# Fitting a nanobody to the strand edge of BH2256

How does a nanobody grip a surface that offers exposed backbone, greasy side chains and charges side by side? That is the problem at this site on the BH2256 protein of *Halalkalibacterium halodurans*. Backbone needs hydrogen-bond partners, hydrophobic groups gain from being covered, and charges are costly to take out of water. All structures and outcomes here are computed, so they are plausible predictions that no measurement has checked.

Target: MKCRWCEVENPINRTMTTYWELPSGLRAIQLKAVPSIYCSHCHIEEVDETILEELEDQLLLVDESAIPDETTYEQLMKMPRRLKRNYFKL

Starting binder: QVQLAESGGGLVQPGGSLRLSCSASGGIFEFEMMGWYRQAPGKQRELVASIYLKTPFYTNYADSVKGRFTISRDNVEKRVYLEMNNLKPEDTAVYYCNARSDRDRYWGQGTQVTVSS

A model of the two together, with the target as the first chain:
Amino acid sequence: MKCRWCEVENPINRTMTTYWELPSGLRAIQLKAVPSIYCSHCHIEEVDETILEELEDQLLLVDESAIPDETTYEQLMKMPRRLKRNYFKL
Amino acid sequence: QVQLAESGGGLVQPGGSLRLSCSASGGIFEFEMMGWYRQAPGKQRELVASIYLKTPFYTNYADSVKGRFTISRDNVEKRVYLEMNNLKPEDTAVYYCNARSDRDRYWGQGTQVTVSS
Repeated sequence: MKCRWCEVENPINRTMTTYWELPSGLRAIQLKAVPSIYCSHCHIEEVDETILEELEDQLLLVDESAIPDETTYEQLMKMPRRLKRNYFKL
Repeated sequence: QVQLAESGGGLVQPGGSLRLSCSASGGIFEFEMMGWYRQAPGKQRELVASIYLKTPFYTNYADSVKGRFTISRDNVEKRVYLEMNNLKPEDTAVYYCNARSDRDRYWGQGTQVTVSS
């Protein structure tokens, strides 16, 4: 696997704790153990695009008041949705 | 051509505070992420804090600065800030602004932060 920025074969899979602004813009939460890719050459770490898309869908579809101020990626992704799918993704 | 400009560095006593600013200029651009990195003498450059500028919005912090530093953005202008509180001697470094779009990366010239009594 190559780093998308420097193209060196050195990225590793990690997790990181991140802070996410909820869709209302009125709250932010701490989300622990979010899957990430780290490049030891560039020192860049970020959440993979597929994970970001899944998180965006979940955050839009879960009842915001039910989300704890601090939780994990796994716990958030298991939360029931008010809608079964993101109808804005076409 | 995109240019990044840092400001707000300086000399401060332990326990003090500084606010760094990074602004971007030079054409039409859409960054997906901006952040602050630092490099102390004899060490590798390391992430301090980063902020994702697309939805969903998220921030990330190095463990060594969590709870003391806060990254934020200006909603009107393409600017990011680093609020640094309770500064320690080990925070002494040159701080660089970084911005990334798709496959392009941009670095600022750096601003010196020195924490010494």

Numbering runs sequentially along each chain, not by an antibody scheme. At the start, the binder's CDR2 pairs with the backbone of target Y19 and E21, while CDR3 lies against target W5 and I44. Each variant is built on, and compared with, the best design so far, called the reference.

## T59Y and R105Y

Binder T59, in CDR2, makes a backbone hydrogen bond with target Y19, and R105, in CDR3, rests on target W5. Do two tyrosines make a better or a worse binder?

A better one, by prediction, and it becomes the reference. Y59 keeps the backbone bond and adds packing against target Y19, while Y105 stays on target W5. Binder R100 loses its salt bridge to target E46. The added aromatic contact may explain the gain, but neither edit is isolated.

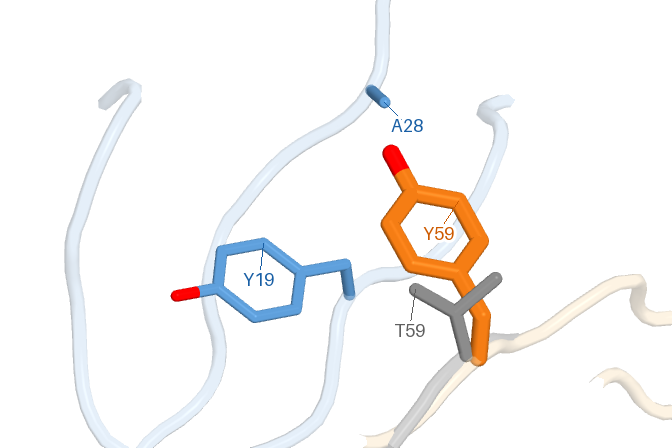
T59Y beside target Y19 and A28, with the old side chain gray, the new one orange and target residues blue. Here and below, any dashes link polar atoms that lie close in one sampled model; a bond that most other predictions lack is treated as absent in the text.

## R100F

In CDR3, binder R100 lies against target W5 and I44. Does the R100F variant hold the target more tightly?

Seemingly not; its predicted grip stays similar, and the reference stands. Phenylalanine covers the same two residues, suggesting that a ring and arginine's hydrocarbon stem serve about equally here.

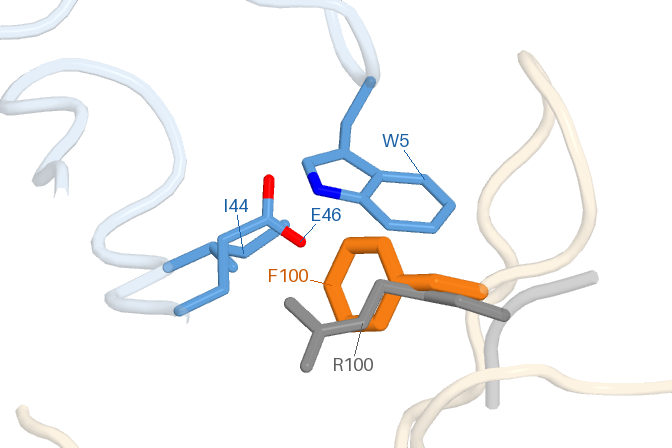
R100F with target W5, I44 and E46.

## Y105S

Binder Y105 leans on target W5. What is the expected outcome of shrinking it to serine?

Probably unchanged binding, so tyrosine stays. S105 only grazes target I44. The ring's contact with target W5 thus appears dispensable, which hints that T59Y matters more in the earlier pair.

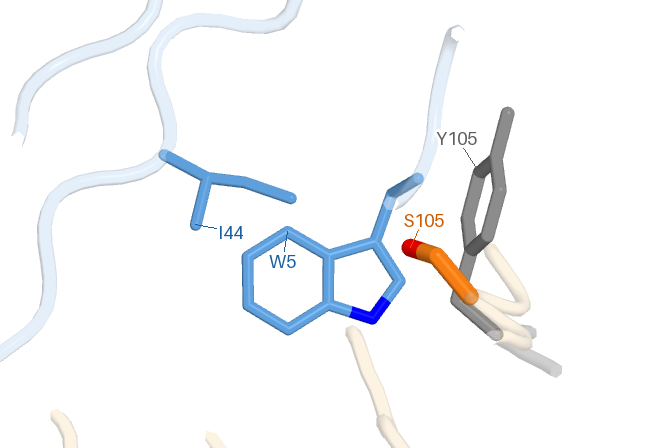
Y105S with target W5 and I44.

## P56R

Binder P56, in CDR2, nestles against target W20 and E56. Is the binder better or worse with arginine here?

Worse, the prediction says, and proline stays. R56 finds no lasting partner. Binder K54 and R100 gain salt bridges, but Y58 lets go of target V47 and binder E32 loses its bridge to target R4. Compact, rigid proline probably helps seat the whole loop.

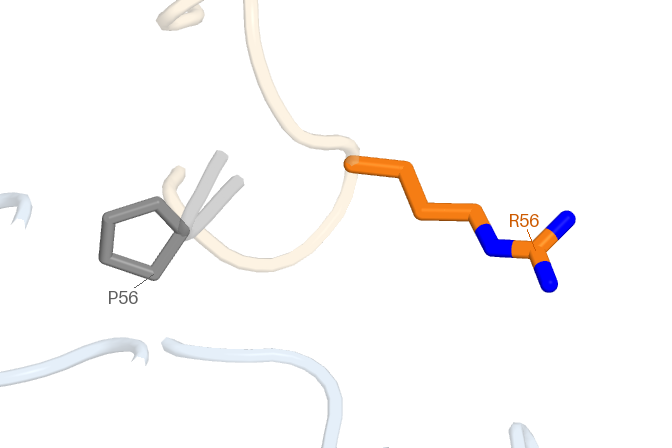
P56R, with the old binder laid onto the new pose and no target residue near enough to draw.

## Y52L and R100V

Binder Y52, in CDR2, touches L52 on a target helix, and binder R100 covers target W5 and I44. Do smaller aliphatic side chains at both positions tighten the hold?

Seemingly not; the predicted grip loosens greatly, and both edits are dropped. The binder cannot be placed reliably on the target, so there are no contacts to explain the loss or divide the blame.

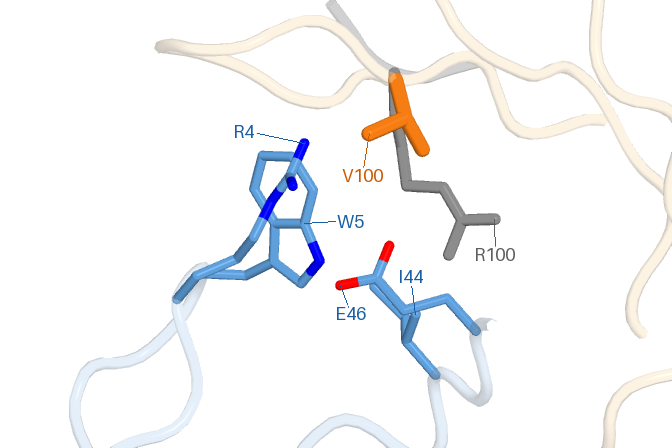
R100V with target R4, W5, I44 and E46.

## F57I

Binder F57 pairs with the backbone of target E21 and also packs against that residue. What should we expect from isoleucine?

Binding is predicted to improve, making this the new reference. I57 keeps both contacts, binder Y59 now also touches target E21, and binder T55 trades its hydrogen bond to target E56 for packing. Isoleucine branches at its β-carbon and favors extended backbone, so it may steady the strand pairing.

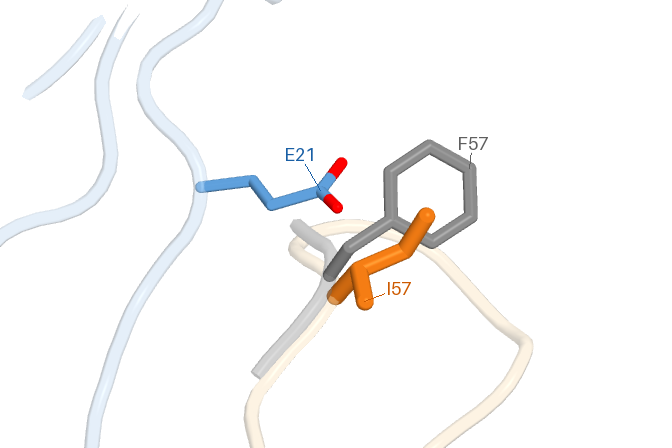
F57I beside target E21.

## Y58N and Y105L

Binder Y58 sits among target T18, W20, V47 and L52 and hydrogen-bonds to the V47 backbone, while binder Y105 touches target W5. Do asparagine and leucine, respectively, make a better or a worse binder?

A worse one, as modelled, and the reference stands. N58 retains only target W20. L105 reaches target W5 and I44, and binder Y37 and W107 also meet I44. The loss of the ring at 58 probably outweighs these additions, though the edits come together.

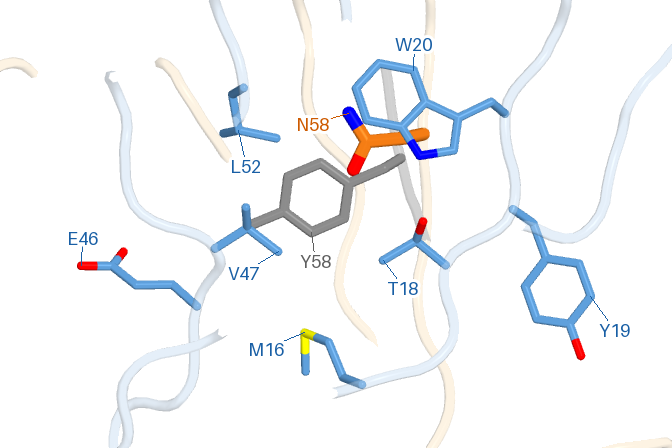
Y58N amid target T18, W20, V47 and L52.

## Y52V

Binder Y52 rests on target L52. Does a variant with valine here hold on more tightly?

Seemingly not; its computed grip is far looser, and the edit is discarded. V52 makes no persistent contact, and binder N60 comes away from target T18. Valine is hydrophobic, but probably too short to reach the helix.

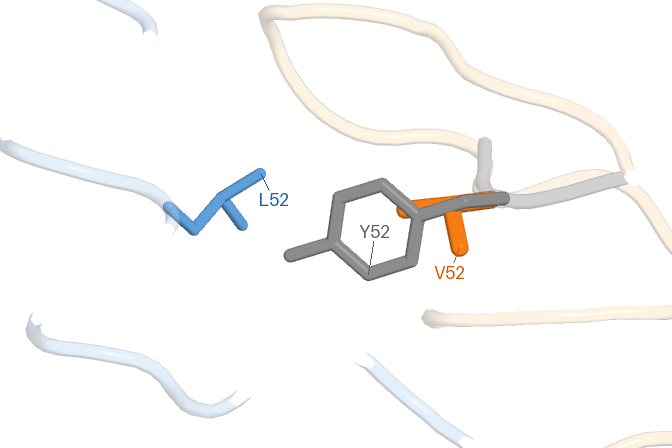
Y52V with target L52.

## I57L and S101Y

Binder I57 bonds to and packs against target E21, while S101, in CDR3, just brushes target W5. What is the expected outcome of leucine at 57 and tyrosine at 101?

Probably diminished binding, so neither is kept. L57 holds the backbone bond but loses the packing, binder Y59 loses its contacts with target E21, and Y101 settles on nothing in the target. Leucine lacks isoleucine's β-branch, which fits the strand argument, although Y101 may contribute to the loss.

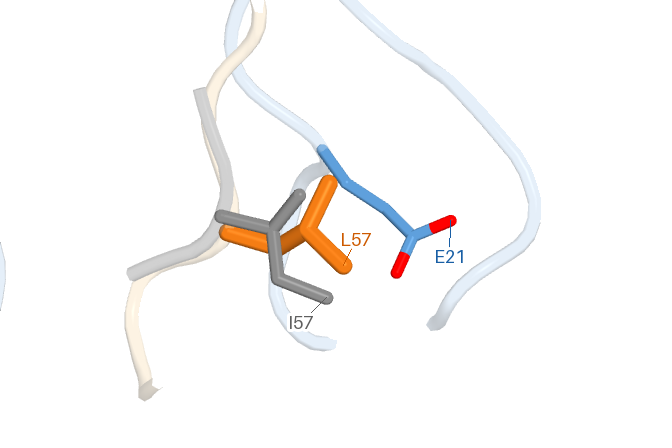
I57L beside target E21.

## Y52R

The reference still meets target L52 with binder Y52. Does arginine turn it into a better or a worse binder?

A better binder is predicted, and it becomes the reference. R52 also lies against target L52. Binder T55 regains its hydrogen bond to target E56, and framework R73 forms a salt bridge with target E21 as binder Y59 withdraws from it. Arginine plausibly supplies the necessary reach while bringing a positive tip to an acidic neighborhood, though it shows no salt bridge of its own.

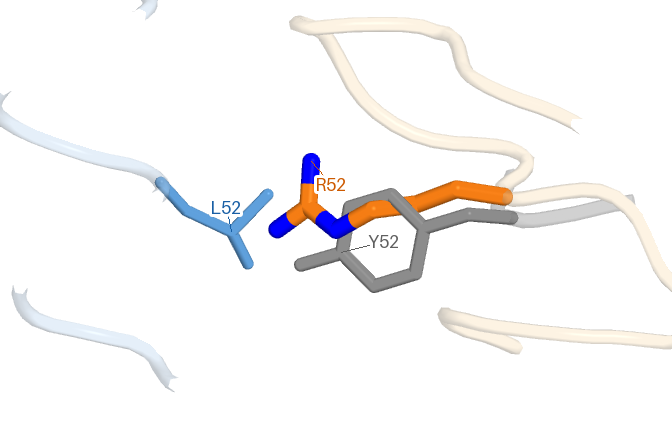
Y52R with target L52.

## Y59L and R100W

Binder Y59 bonds to and packs against target Y19. In this reference, binder R100 covers target W5 and I44 and again bridges to E46. Do leucine at 59 and tryptophan at 100 tighten the hold?

Seemingly not; the modelled grip loosens, and the reference stands. L59 keeps only the backbone bond. W100 touches all three of arginine's partners but cannot pair with a charge, and binder E32 now lies near the likewise negative target E46. Lost packing, poorer charge balance or both could be responsible.

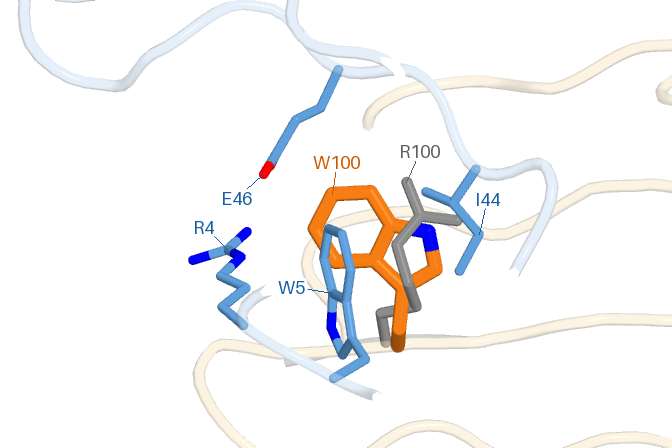
R100W with target R4, W5, I44 and E46.

## R52F and P56W

Binder R52 touches target L52, and binder P56 fits against target W20 and E56. What is expected when both become aromatic?

Greatly diminished binding is predicted, and the pair is dropped. F52 shifts to target E46, while W56 spreads over target W20, P23, E56, L59 and L60 and bonds to the E56 backbone. However, binder Q44, N60 and R73 lose their respective contacts with target H43, T18 and E21. The new side chains may win local contact by pushing the rest of the binder out of place.

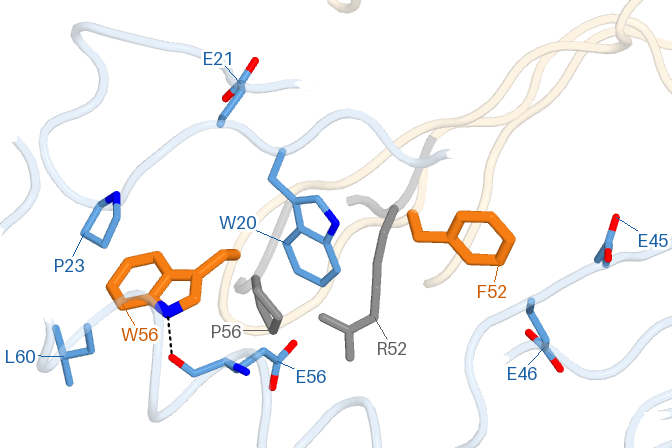
P56W and R52F with target W20, P23, E46, E56 and L60.

## P56D

Binder P56 presents an uncharged ring to target W20 and E56. Is the binder better or worse with aspartate?

Far worse, by prediction, so proline remains. D56 merely skims target E21. Binder R52 and K54 gain salt bridges, but Y58 again loses target V47. Repulsion from target E56 is possible, yet arginine also fares badly here, so the loss of proline's shape is the likelier shared cause.

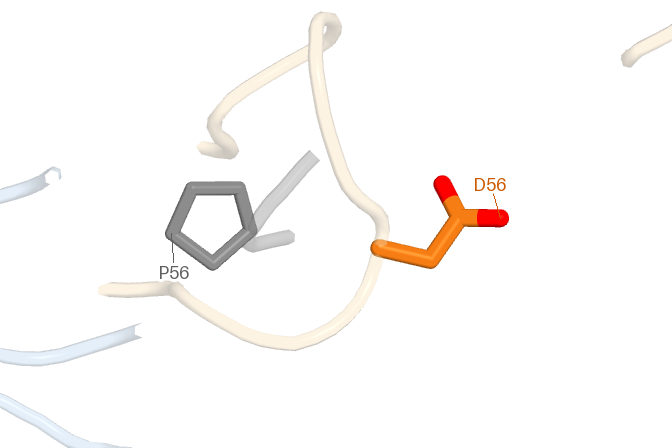
P56D, with the old binder overlaid on the new pose and no target residue close enough to show.

## D104P and Y105N

In CDR3, binder D104 hardly meets target W5, whereas Y105 rests on it. Does a variant with proline and asparagine here hold on more tightly?

Seemingly not; its predicted grip is similar, and the reference is retained. P104 has no regular contact, N105 still lies on target W5, and binder T55 loses its hydrogen bond to target E56. This end of CDR3 appears tolerant of quite different side chains.

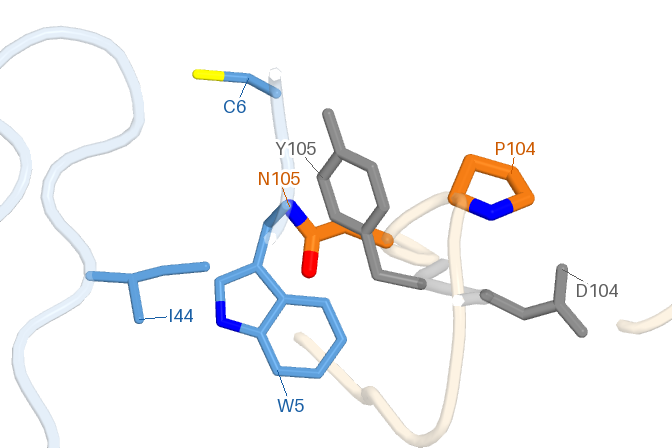
Y105N and D104P with target W5, C6 and I44.

## Y58F

Binder Y58 packs among target T18, W20, V47 and L52 and bonds to the V47 backbone. What is the expected outcome of removing just its hydroxyl?

Much weaker binding is predicted, and tyrosine stays. F58 keeps target T18, W20 and L52 but loses both the bond and the packing with V47. Binder R100 also loses its bridge to target E46. The hydroxyl probably fixes the ring in place while satisfying a backbone group sheltered from water.

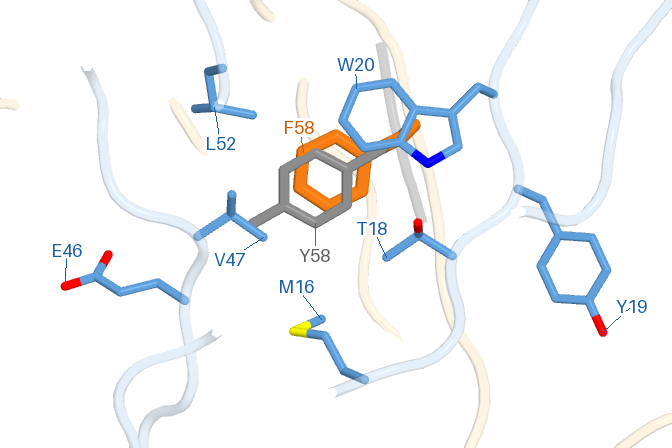
Y58F amid target T18, W20, V47 and L52.

## I57K

Binder I57 pairs with and leans on the acidic target E21. Does a positive lysine make a better or a worse binder?

A worse one, as computed, so isoleucine is kept. K57 preserves both contacts but forms no salt bridge. Meanwhile, binder R73 and E32 lose their bridges to target E21 and R4, and binder T55 its bond to target E56. A β-branched shape seems to matter more here than opposite charge.

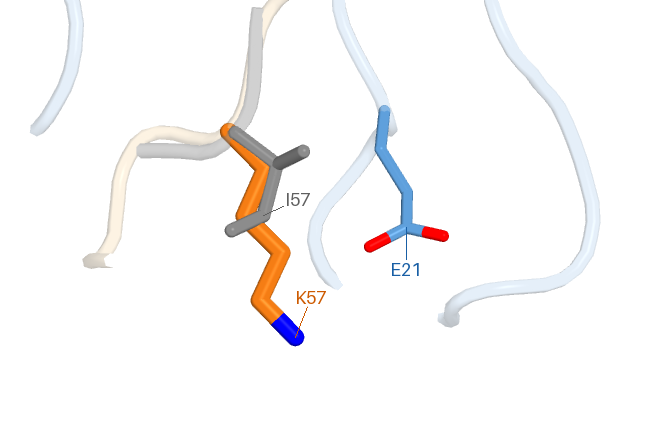
I57K beside target E21.

## Y58N

Binder Y58 links target T18 and W20 with V47 and L52. Does asparagine, now as the only edit, give a tighter hold?

Seemingly not; the predicted grip loosens sharply, and the reference stands. N58 reaches only target W20, and binder E32, T55 and R73 lose their polar links to the target. Asparagine can form hydrogen bonds, but is probably too small to fill this space or reach target V47.

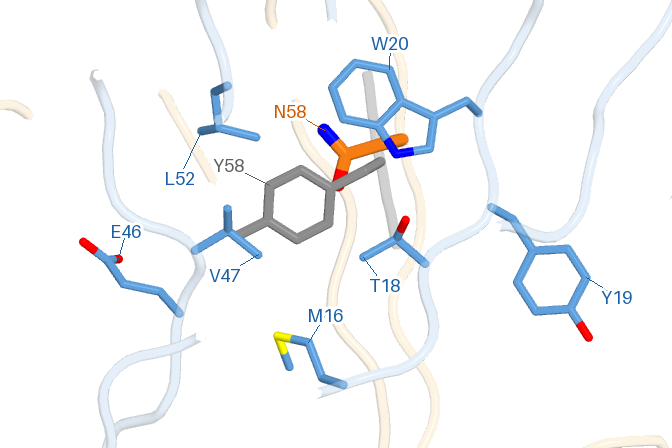
Y58N with target T18, W20, V47 and L52.

## Y59R

Binder Y59 pairs with the backbone of target Y19 and packs against it. What is the expected outcome of arginine?

Probably unchanged binding, so the edit is not carried forward. R59 keeps the backbone bond and exchanges the packing for a salt bridge with target E21, while binder R73 loses its own bridge there. One arginine apparently replaces another for little net gain.

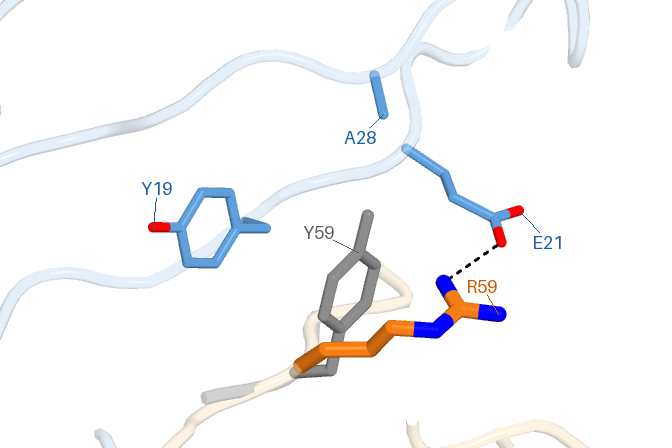
Y59R with target Y19, E21 and A28.

## What this target wants from a binder

The best design carries Y52R, F57I, T59Y and R105Y. It is predicted to bind far better than the start, and its interface is modelled with confidence.

Final binder: QVQLAESGGGLVQPGGSLRLSCSASGGIFEFEMMGWYRQAPGKQRELVASIRLKTPIYYNYADSVKGRFTISRDNVEKRVYLEMNNLKPEDTAVYYCNARSDRDYYWGQGTQVTVSS

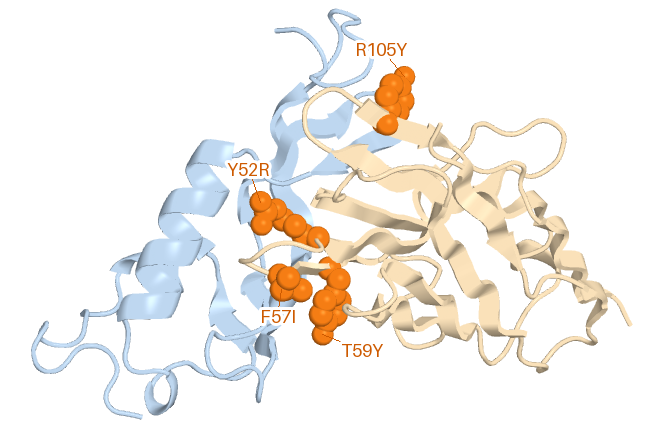
The final complex, with the target pale blue, the binder pale orange and side chains that differ from the start as orange spheres.

The predictions favor an interface carried by CDR2, with binder positions 57 and 59 paired to the backbone of target E21 and Y19. Between them, position 58 needs tyrosine, apparently for both ring and hydroxyl. Proline suits 56, and β-branched isoleucine suits 57. Position 52 does best with a long, polar-tipped side chain that reaches target L52, with arginine ahead of tyrosine, while either of those serves at 59.

CDR3 looks more forgiving: arginine or phenylalanine at 100 can cover target W5 and I44, and 105 accepts small polar residues. The predictions argue against shortening 52, placing a charge at 56 or lysine at 57, and trimming Y58 by even its hydroxyl. They also disfavor new salt bridges or bulky contacts that come at the cost of the existing fit.